Biochemist: The target is the Fe-S metabolism protein SufE from Pseudomonadota: MTEMDNQEEIIETFDLFDDWLQKYQYIIDLGKELPELDKKYKVDKNLLAGCQSQVWLIHEYKDGLLHFYANSDAAIVSGLIALVMTIYSGQTPQYIVETEPDFIELIGLSSHLSQTRSNGLNAMIEKIQSIAQVHLD

The starting nanobody is: QVQLQESGGGLVQAGGSLRLSCAASGYTSSIEITGWYRQAPGKEREFVAAINKVGVLDYADSVKGRFTISRDNAKNTVYLQMNSLKPEDTAVYYCAALTDSPDYTLYWGQGTQVTVSS

Co-folded model of the target and the binder:
Amino acid sequence: MTEMDNQEEIIETFDLFDDWLQKYQYIIDLGKELPELDKKYKVDKNLLAGCQSQVWLIHEYKDGLLHFYANSDAAIVSGLIALVMTIYSGQTPQYIVETEPDFIELIGLSSHLSQTRSNGLNAMIEKIQSIAQVHLD
Amino acid sequence: QVQLQESGGGLVQAGGSLRLSCAASGYTSSIEITGWYRQAPGKEREFVAAINKVGVLDYADSVKGRFTISRDNAKNTVYLQMNSLKPEDTAVYYCAALTDSPDYTLYWGQGTQVTVSS
Repeated sequence: MTEMDNQEEIIETFDLFDDWLQKYQYIIDLGKELPELDKKYKVDKNLLAGCQSQVWLIHEYKDGLLHFYANSDAAIVSGLIALVMTIYSGQTPQYIVETEPDFIELIGLSSHLSQTRSNGLNAMIEKIQSIAQVHLD
Repeated sequence: QVQLQESGGGLVQAGGSLRLSCAASGYTSSIEITGWYRQAPGKEREFVAAINKVGVLDYADSVKGRFTISRDNAKNTVYLQMNSLKPEDTAVYYCAALTDSPDYTLYWGQGTQVTVSS
């Protein structure tokens, strides 16, 4: 049985909202559900490069799956993290490398984020995909 | 904290124009998007227009071509220019602002009445 792709679910959910104020609210609400990273991991070596806000990212590889954990000090960025985690966390390295983040353009994020936030989102996805690539090499 | 104060409502003949203002005060640098909603008696609140921090505009289909949202950053004020008004535009118009902070809050103004007579 083929389940709906997580990107497809995100796209369909965003289509339920008629305006960007509600879409921003949904993003922020997703970020509130993000698990809090233990303070011991909120250190400089785990900071994601290229983000204006502080974003800590860690991963573990277990039983063939990559799990990612991340937090931010900004509400909208936390929501963007939650979207990324929904797609990429708990997946095989092959899936992560092959999965393009089409949702960014399709839900209109690319045109509604500042350049700094767009750069940070892309940097996070690129980092996740580079981590996955290491497990394929 | 952010406070929003609407002004500019009133009574106008169909086909006329009004300009609403939403003046923001307090910690306004945290505002990510400011918008207008409206609510007619017995109806649900509905979206009208919004402008985000980078200047992207968003309009409900029912007001496209007639309403224009704009911002004056020096005055921390968002405007809604309403042209070609129809009786169906009669409602209380609310300003709303969403902030990007750990304790984020969707802030609402008290509303301003717009009445369009035929």

Where does it sit?

Structural biologist: On a mostly helical surface of SufE, including W20, L21, Y24, Q25, I28, I76, H112 and R117, edged by loop residues such as D19 and S114. Nanobody numbering is simply sequential. All structures and binding changes here are computed predictions, not observations. Each variant is compared with the reference, the best design so far.

Biochemist: Take three CDR3 substitutions: L to V at position 98, D to N at 100, and S to F at 101. L98 rests on target Y24, Q25 and I28. D100 forms a salt bridge with target R117 and hydrogen-bonds to the backbone of A75 and I76, while S101 grazes A75.

Structural biologist: Predicted affinity is essentially unchanged, so the reference stays. V98 sits against target L21 and Y24, N100 loses the aspartate's bonds, and F101 adds little. The salt bridge seems dispensable here.

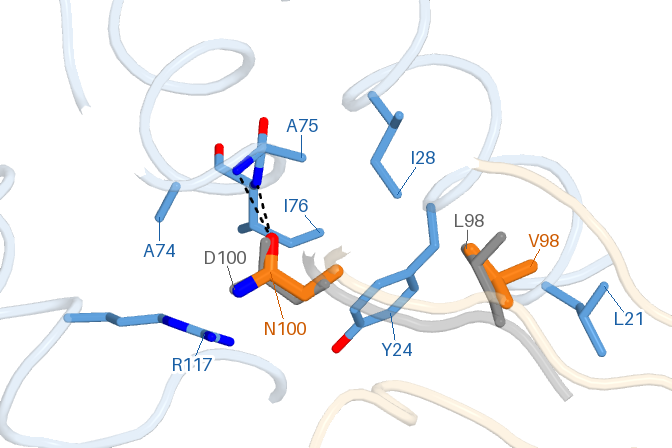
D to N at 100 and L to V at 98, with old side chains gray, new ones orange, and target residues including L21, Y24 and R117 blue. These views use one predicted model apiece and draw its polar contacts as dashes; the text follows the consensus of the predictions, so the two can differ.

Biochemist: What about I to S at position 33, with D to E at 100? I33, in CDR1, lies against target W20, L21 and Y24.

Structural biologist: The pair is predicted to diminish binding greatly, and no reliable complex emerges. Serine probably leaves that hydrophobic patch poorly covered, though the longer acid may contribute.

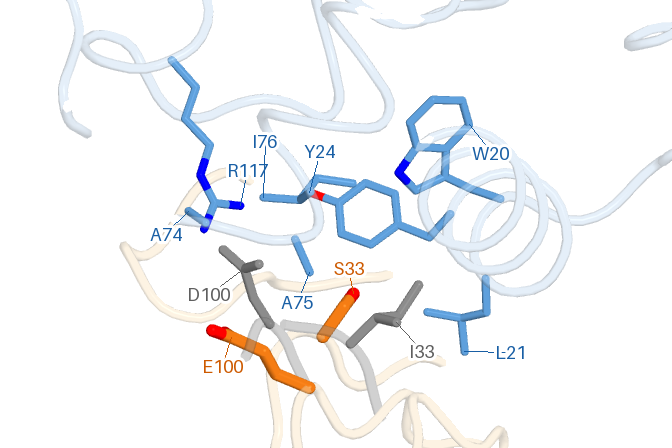
I to S at 33 and D to E at 100, near target W20, L21, Y24 and R117.

Biochemist: And D to E at 100 with E to T at position 32? E32 touches target Y24 and I76 and also pairs with R117.

Structural biologist: Predicted affinity decreases sharply, with the placement uncertain. Threonine lacks the charge and reach to pair with R117, but both variants containing E100 fare badly, so either substitution could be responsible.

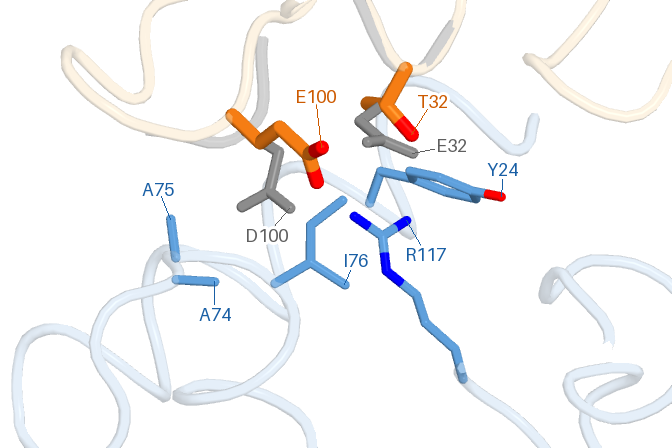
E to T at 32 and D to E at 100, overlaid on the reference pose by target Y24, I76 and R117.

Biochemist: Consider D to W at position 100, Y to H at 104, and L to M at 106. Y104 contacts target I28, K32 and A75, and L106 contacts L21.

Structural biologist: Predicted binding holds about level, and the reference stands. W100 leans on target I76, M106 keeps L21, and H104 has no lasting contact. Hydrophobic packing may offset the lost bonds.

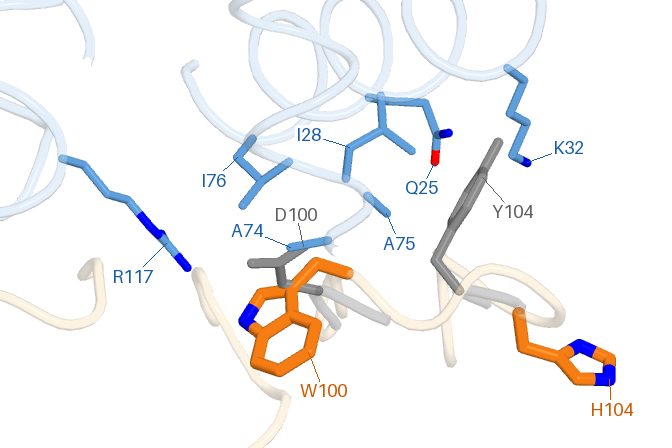
D to W at 100 and Y to H at 104, near target I28, K32, I76 and R117.

Biochemist: How about N to L at position 52 and P to T at 102? N52, in CDR2, hydrogen-bonds to target Y24 and the H112 backbone. P102 has no stable partner.

Structural biologist: Predicted affinity decreases steeply, and the model cannot settle on a binding mode. Leucine cannot make those bonds, while losing proline could loosen CDR3.

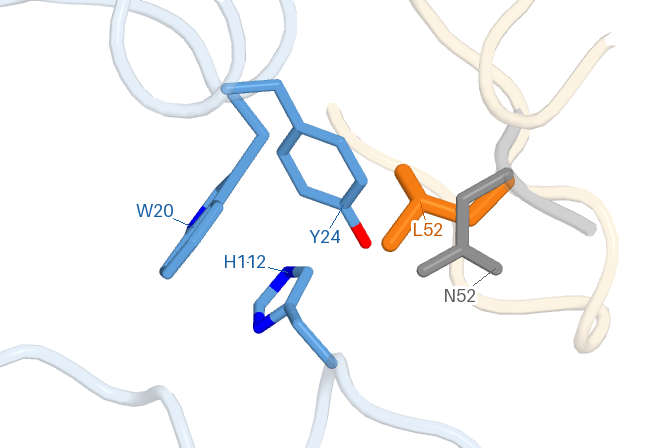
N to L at 52, overlaid on the reference pose by target W20, Y24 and H112.

Biochemist: Suppose we combine G to Y at position 35, D to A at 58, and Y to F at 104. G35 brushes target L21, and D58 hydrogen-bonds to the W20 backbone.

Structural biologist: That is predicted to diminish binding severely, leaving no dependable structure. Tyrosine may not fit where glycine sat, and alanine gives up the hydrogen bond.

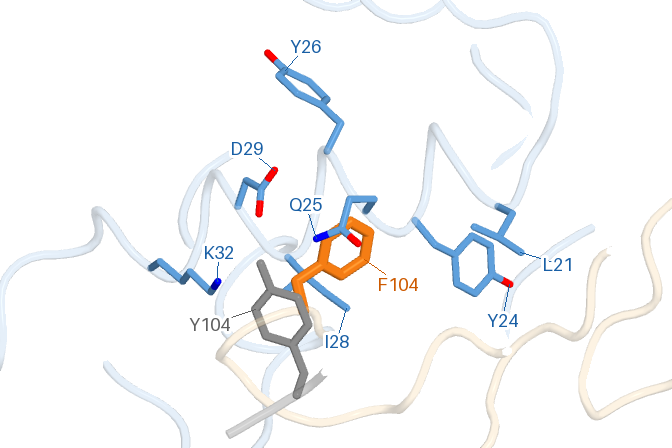
Y to F at 104, overlaid on the reference pose by target Q25, I28 and K32.

Biochemist: And G to L at position 35, D to R at 100, and Y to N at 104?

Structural biologist: There is a large decrease in predicted affinity, with no trustworthy pose. Leucine could crowd target L21, and arginine would bring positive charge near R117.

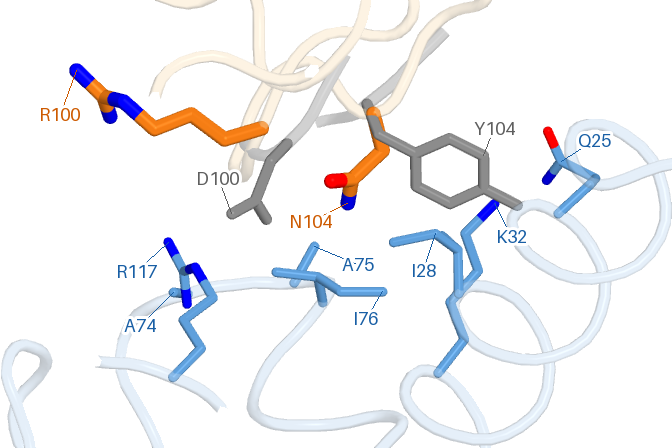
D to R at 100 and Y to N at 104, near target I28, K32 and R117.

Biochemist: What of N to Q at position 52, D to I at 100, and Y to H at 104?

Structural biologist: These are predicted to diminish binding strongly, and the docking is unresolved. H104 was tolerated earlier, so suspicion falls on the other two. Glutamine keeps the amide but may overshoot its partners.

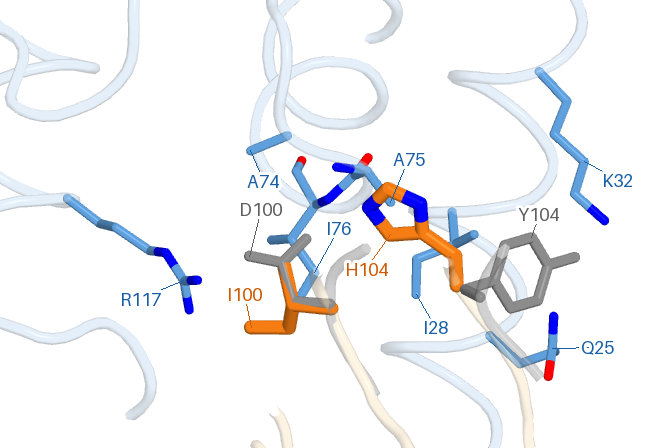
D to I at 100 and Y to H at 104, overlaid on the reference pose by target I28, I76 and R117.

Biochemist: Take N to W at position 52 and D to Q at 58, both hydrogen-bonding sites in CDR2.

Structural biologist: Predicted affinity decreases drastically, without a credible complex. Tryptophan is probably too bulky between target Y24 and H112, although the lost charge at 58 might matter too.

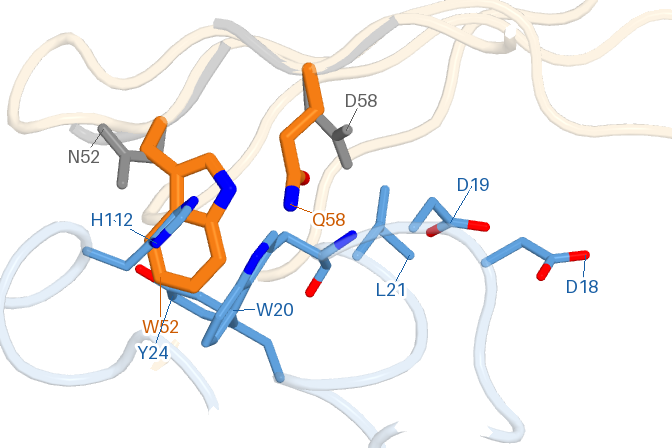
N to W at 52 and D to Q at 58, overlaid on the reference pose by target D19, W20, Y24 and H112.

Biochemist: Now T to I at position 28, D to E at 58, and L to V at 98. The nanobody's T28 makes no steady contact.

Structural biologist: This is predicted to boost binding, and it becomes the reference. E58 keeps the bond to the target's W20 backbone and adds packing against D19 and W20, plausibly through its extra length. V98 meets L21 and Y24, while the new isoleucine stays off the interface. Nanobody T105 takes over from Y104 against target I28. The credit cannot be divided.

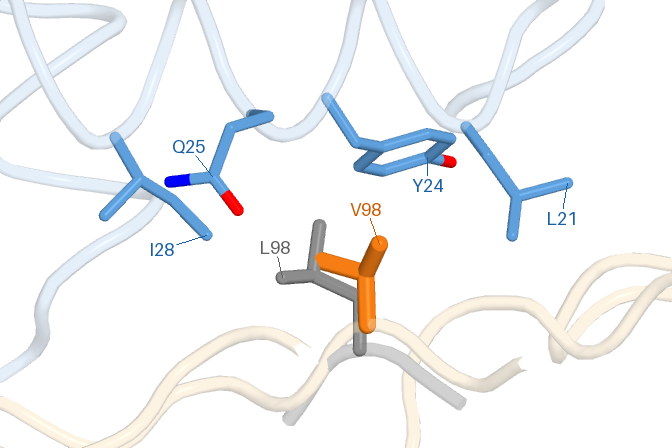
L to V at 98, among target L21, Y24, Q25 and I28.

Biochemist: From there, D to G at position 100 and L to M at 106? D100 still pairs with target R117, and L106 now only skims Q25.

Structural biologist: Predicted affinity decreases. M106 reaches target L21 and its backbone bonds to Q25, but G100 loses both the salt bridge and the packing on A75 and I76. Since neutral residues were tolerated at 100, missing bulk or added flexibility may matter more than charge.

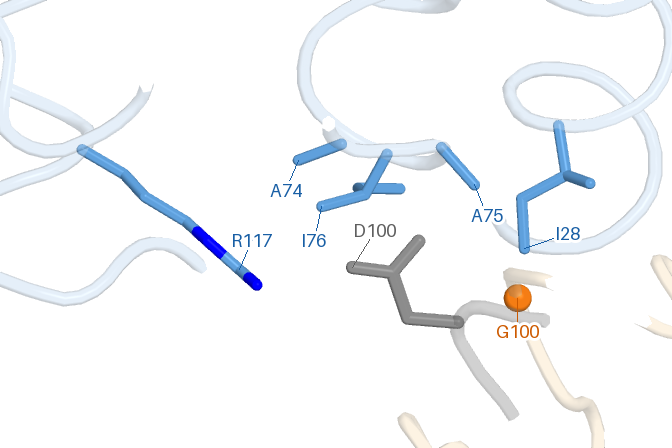
D to G at 100, near target A75, I76 and R117.

Biochemist: What about I to W at position 33, on the target's W20, L21 and Y24 patch, with D to I at 100?

Structural biologist: They are predicted to diminish binding heavily, and no convincing arrangement appears. Tryptophan may overfill the patch, but I100 also featured in an earlier large loss.

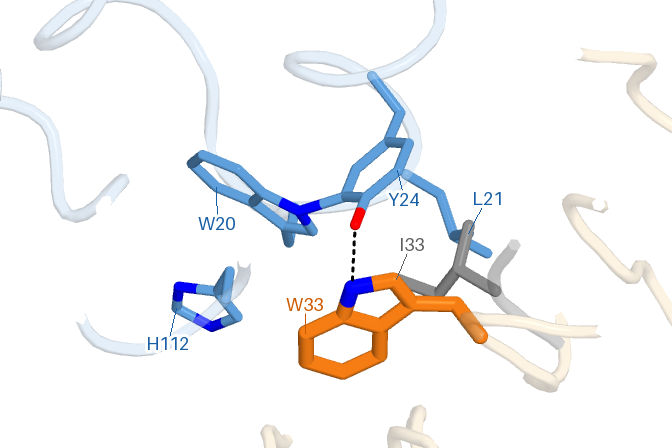
I to W at 33, beside target W20, L21 and Y24.

Biochemist: And G to S at position 35, by target L21, with V to T at 56, which rests on H112?

Structural biologist: Predicted affinity increases, making this the new reference. S35 packs against target L21, apparently small enough to fit. T56 keeps H112 and adds a hydrogen bond to the S111 backbone, although nanobody N52 loses its bond to H112. Either substitution could supply the gain.

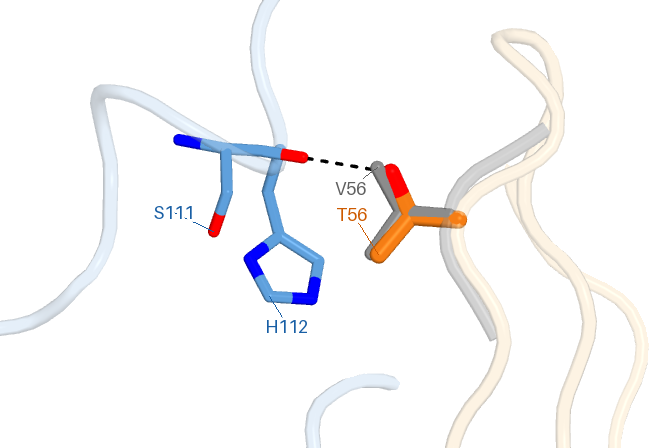
V to T at 56, beside target S111 and H112.

Biochemist: Suppose we restore two starting residues, with T to V at position 56 and V to L at 98. V98 currently touches target L21.

Structural biologist: The reversal is predicted to diminish binding. V56 loses the bond to target S111, and nanobody T105 leaves target I28. L98 spreads across L21, Y24, Q25 and I28, and N52 regains its H112 bond, so broader contact alone does not seem sufficient.

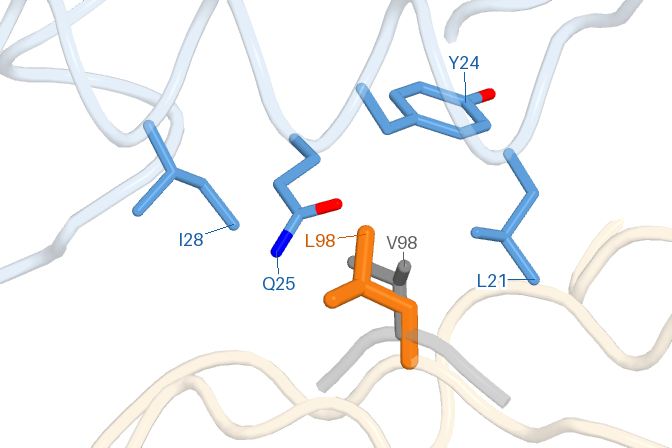
V to L at 98, among target L21, Y24, Q25 and I28.

Biochemist: Consider E to Y at position 32, N to T at 52, and E to M at 58. These residues bond to target R117, Y24 and the W20 backbone, respectively.

Structural biologist: Predicted affinity decreases dramatically, and the complex is ill defined. Disturbing three polar anchors together is the likely cause.

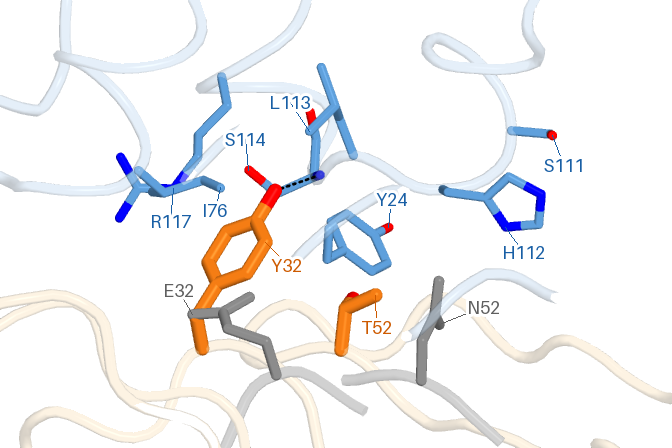
E to Y at 32 and N to T at 52, near target Y24, H112 and R117.

Biochemist: How about T to V at position 99 and T to S at 105? T99 grazes target I28, while T105 packs against it and hydrogen-bonds to Q25.

Structural biologist: The pair is predicted to boost binding and is carried forward as the reference. Both new residues keep the same contacts, so these do not explain the gain.

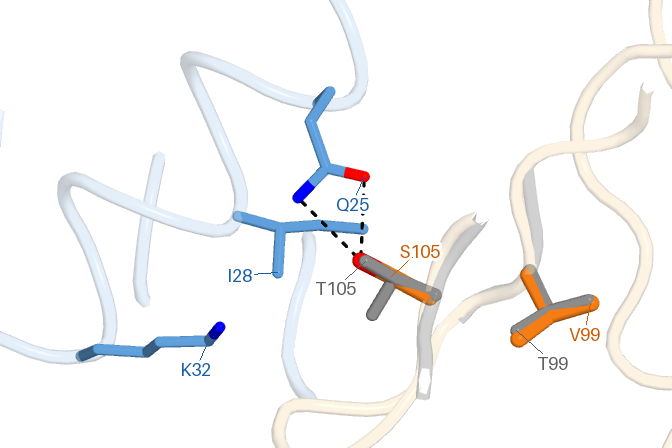
T to V at 99 and T to S at 105, near target Q25, I28 and K32.

Biochemist: And A to W at position 96, which lightly touches target L21, with S to A at 105, the partner of Q25?

Structural biologist: Predicted affinity decreases substantially. W96 reaches target W20, L21 and Y24, but the nanobody shifts, and its I33 and S35 lose L21. A105 also forfeits the hydrogen bond. The large ring probably disrupts a better fit.

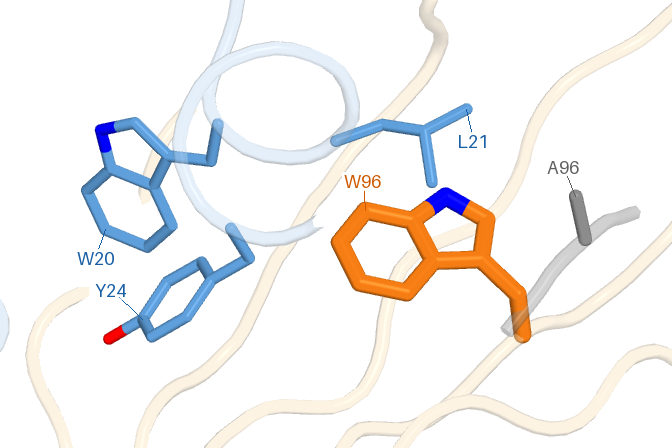
A to W at 96, against target W20, L21 and Y24.

Biochemist: Which design comes out best overall?

Structural biologist: The one carrying I28, S35, T56, E58, V98, V99 and S105. Its interface is confidently modelled, and its predicted affinity is far above the start's: QVQLQESGGGLVQAGGSLRLSCAASGYISSIEITSWYRQAPGKEREFVAAINKVGTLEYADSVKGRFTISRDNAKNTVYLQMNSLKPEDTAVYYCAAVVDSPDYSLYWGQGTQVTVSS

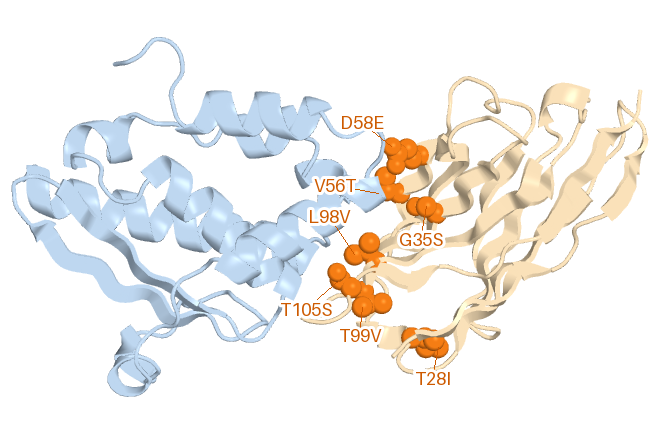
The whole final complex, with SufE pale blue, the nanobody pale orange, and substituted side chains as orange spheres.

Biochemist: So what does SufE want from a binder?

Structural biologist: The predictions favor modest side chains over the target's W20, L21 and Y24: isoleucine at nanobody position 33, serine at 35 and valine at 98. Around them, they favor well-placed polar groups. Nanobody E32 and D100 pair with target R117, N52 bonds to Y24, T56 to the S111 backbone, E58 to the W20 backbone, and S105 to Q25. Framework Y37 and F47 hold target D19.

Position 100 tolerates some replacements, and 104 and 106 seem less demanding. The predictions argue against bulk at 33, 35 and 96, serine at 33, glycine at 100, and replacing E32 or N52. Because the substitutions all came in groups, each preference remains an inference.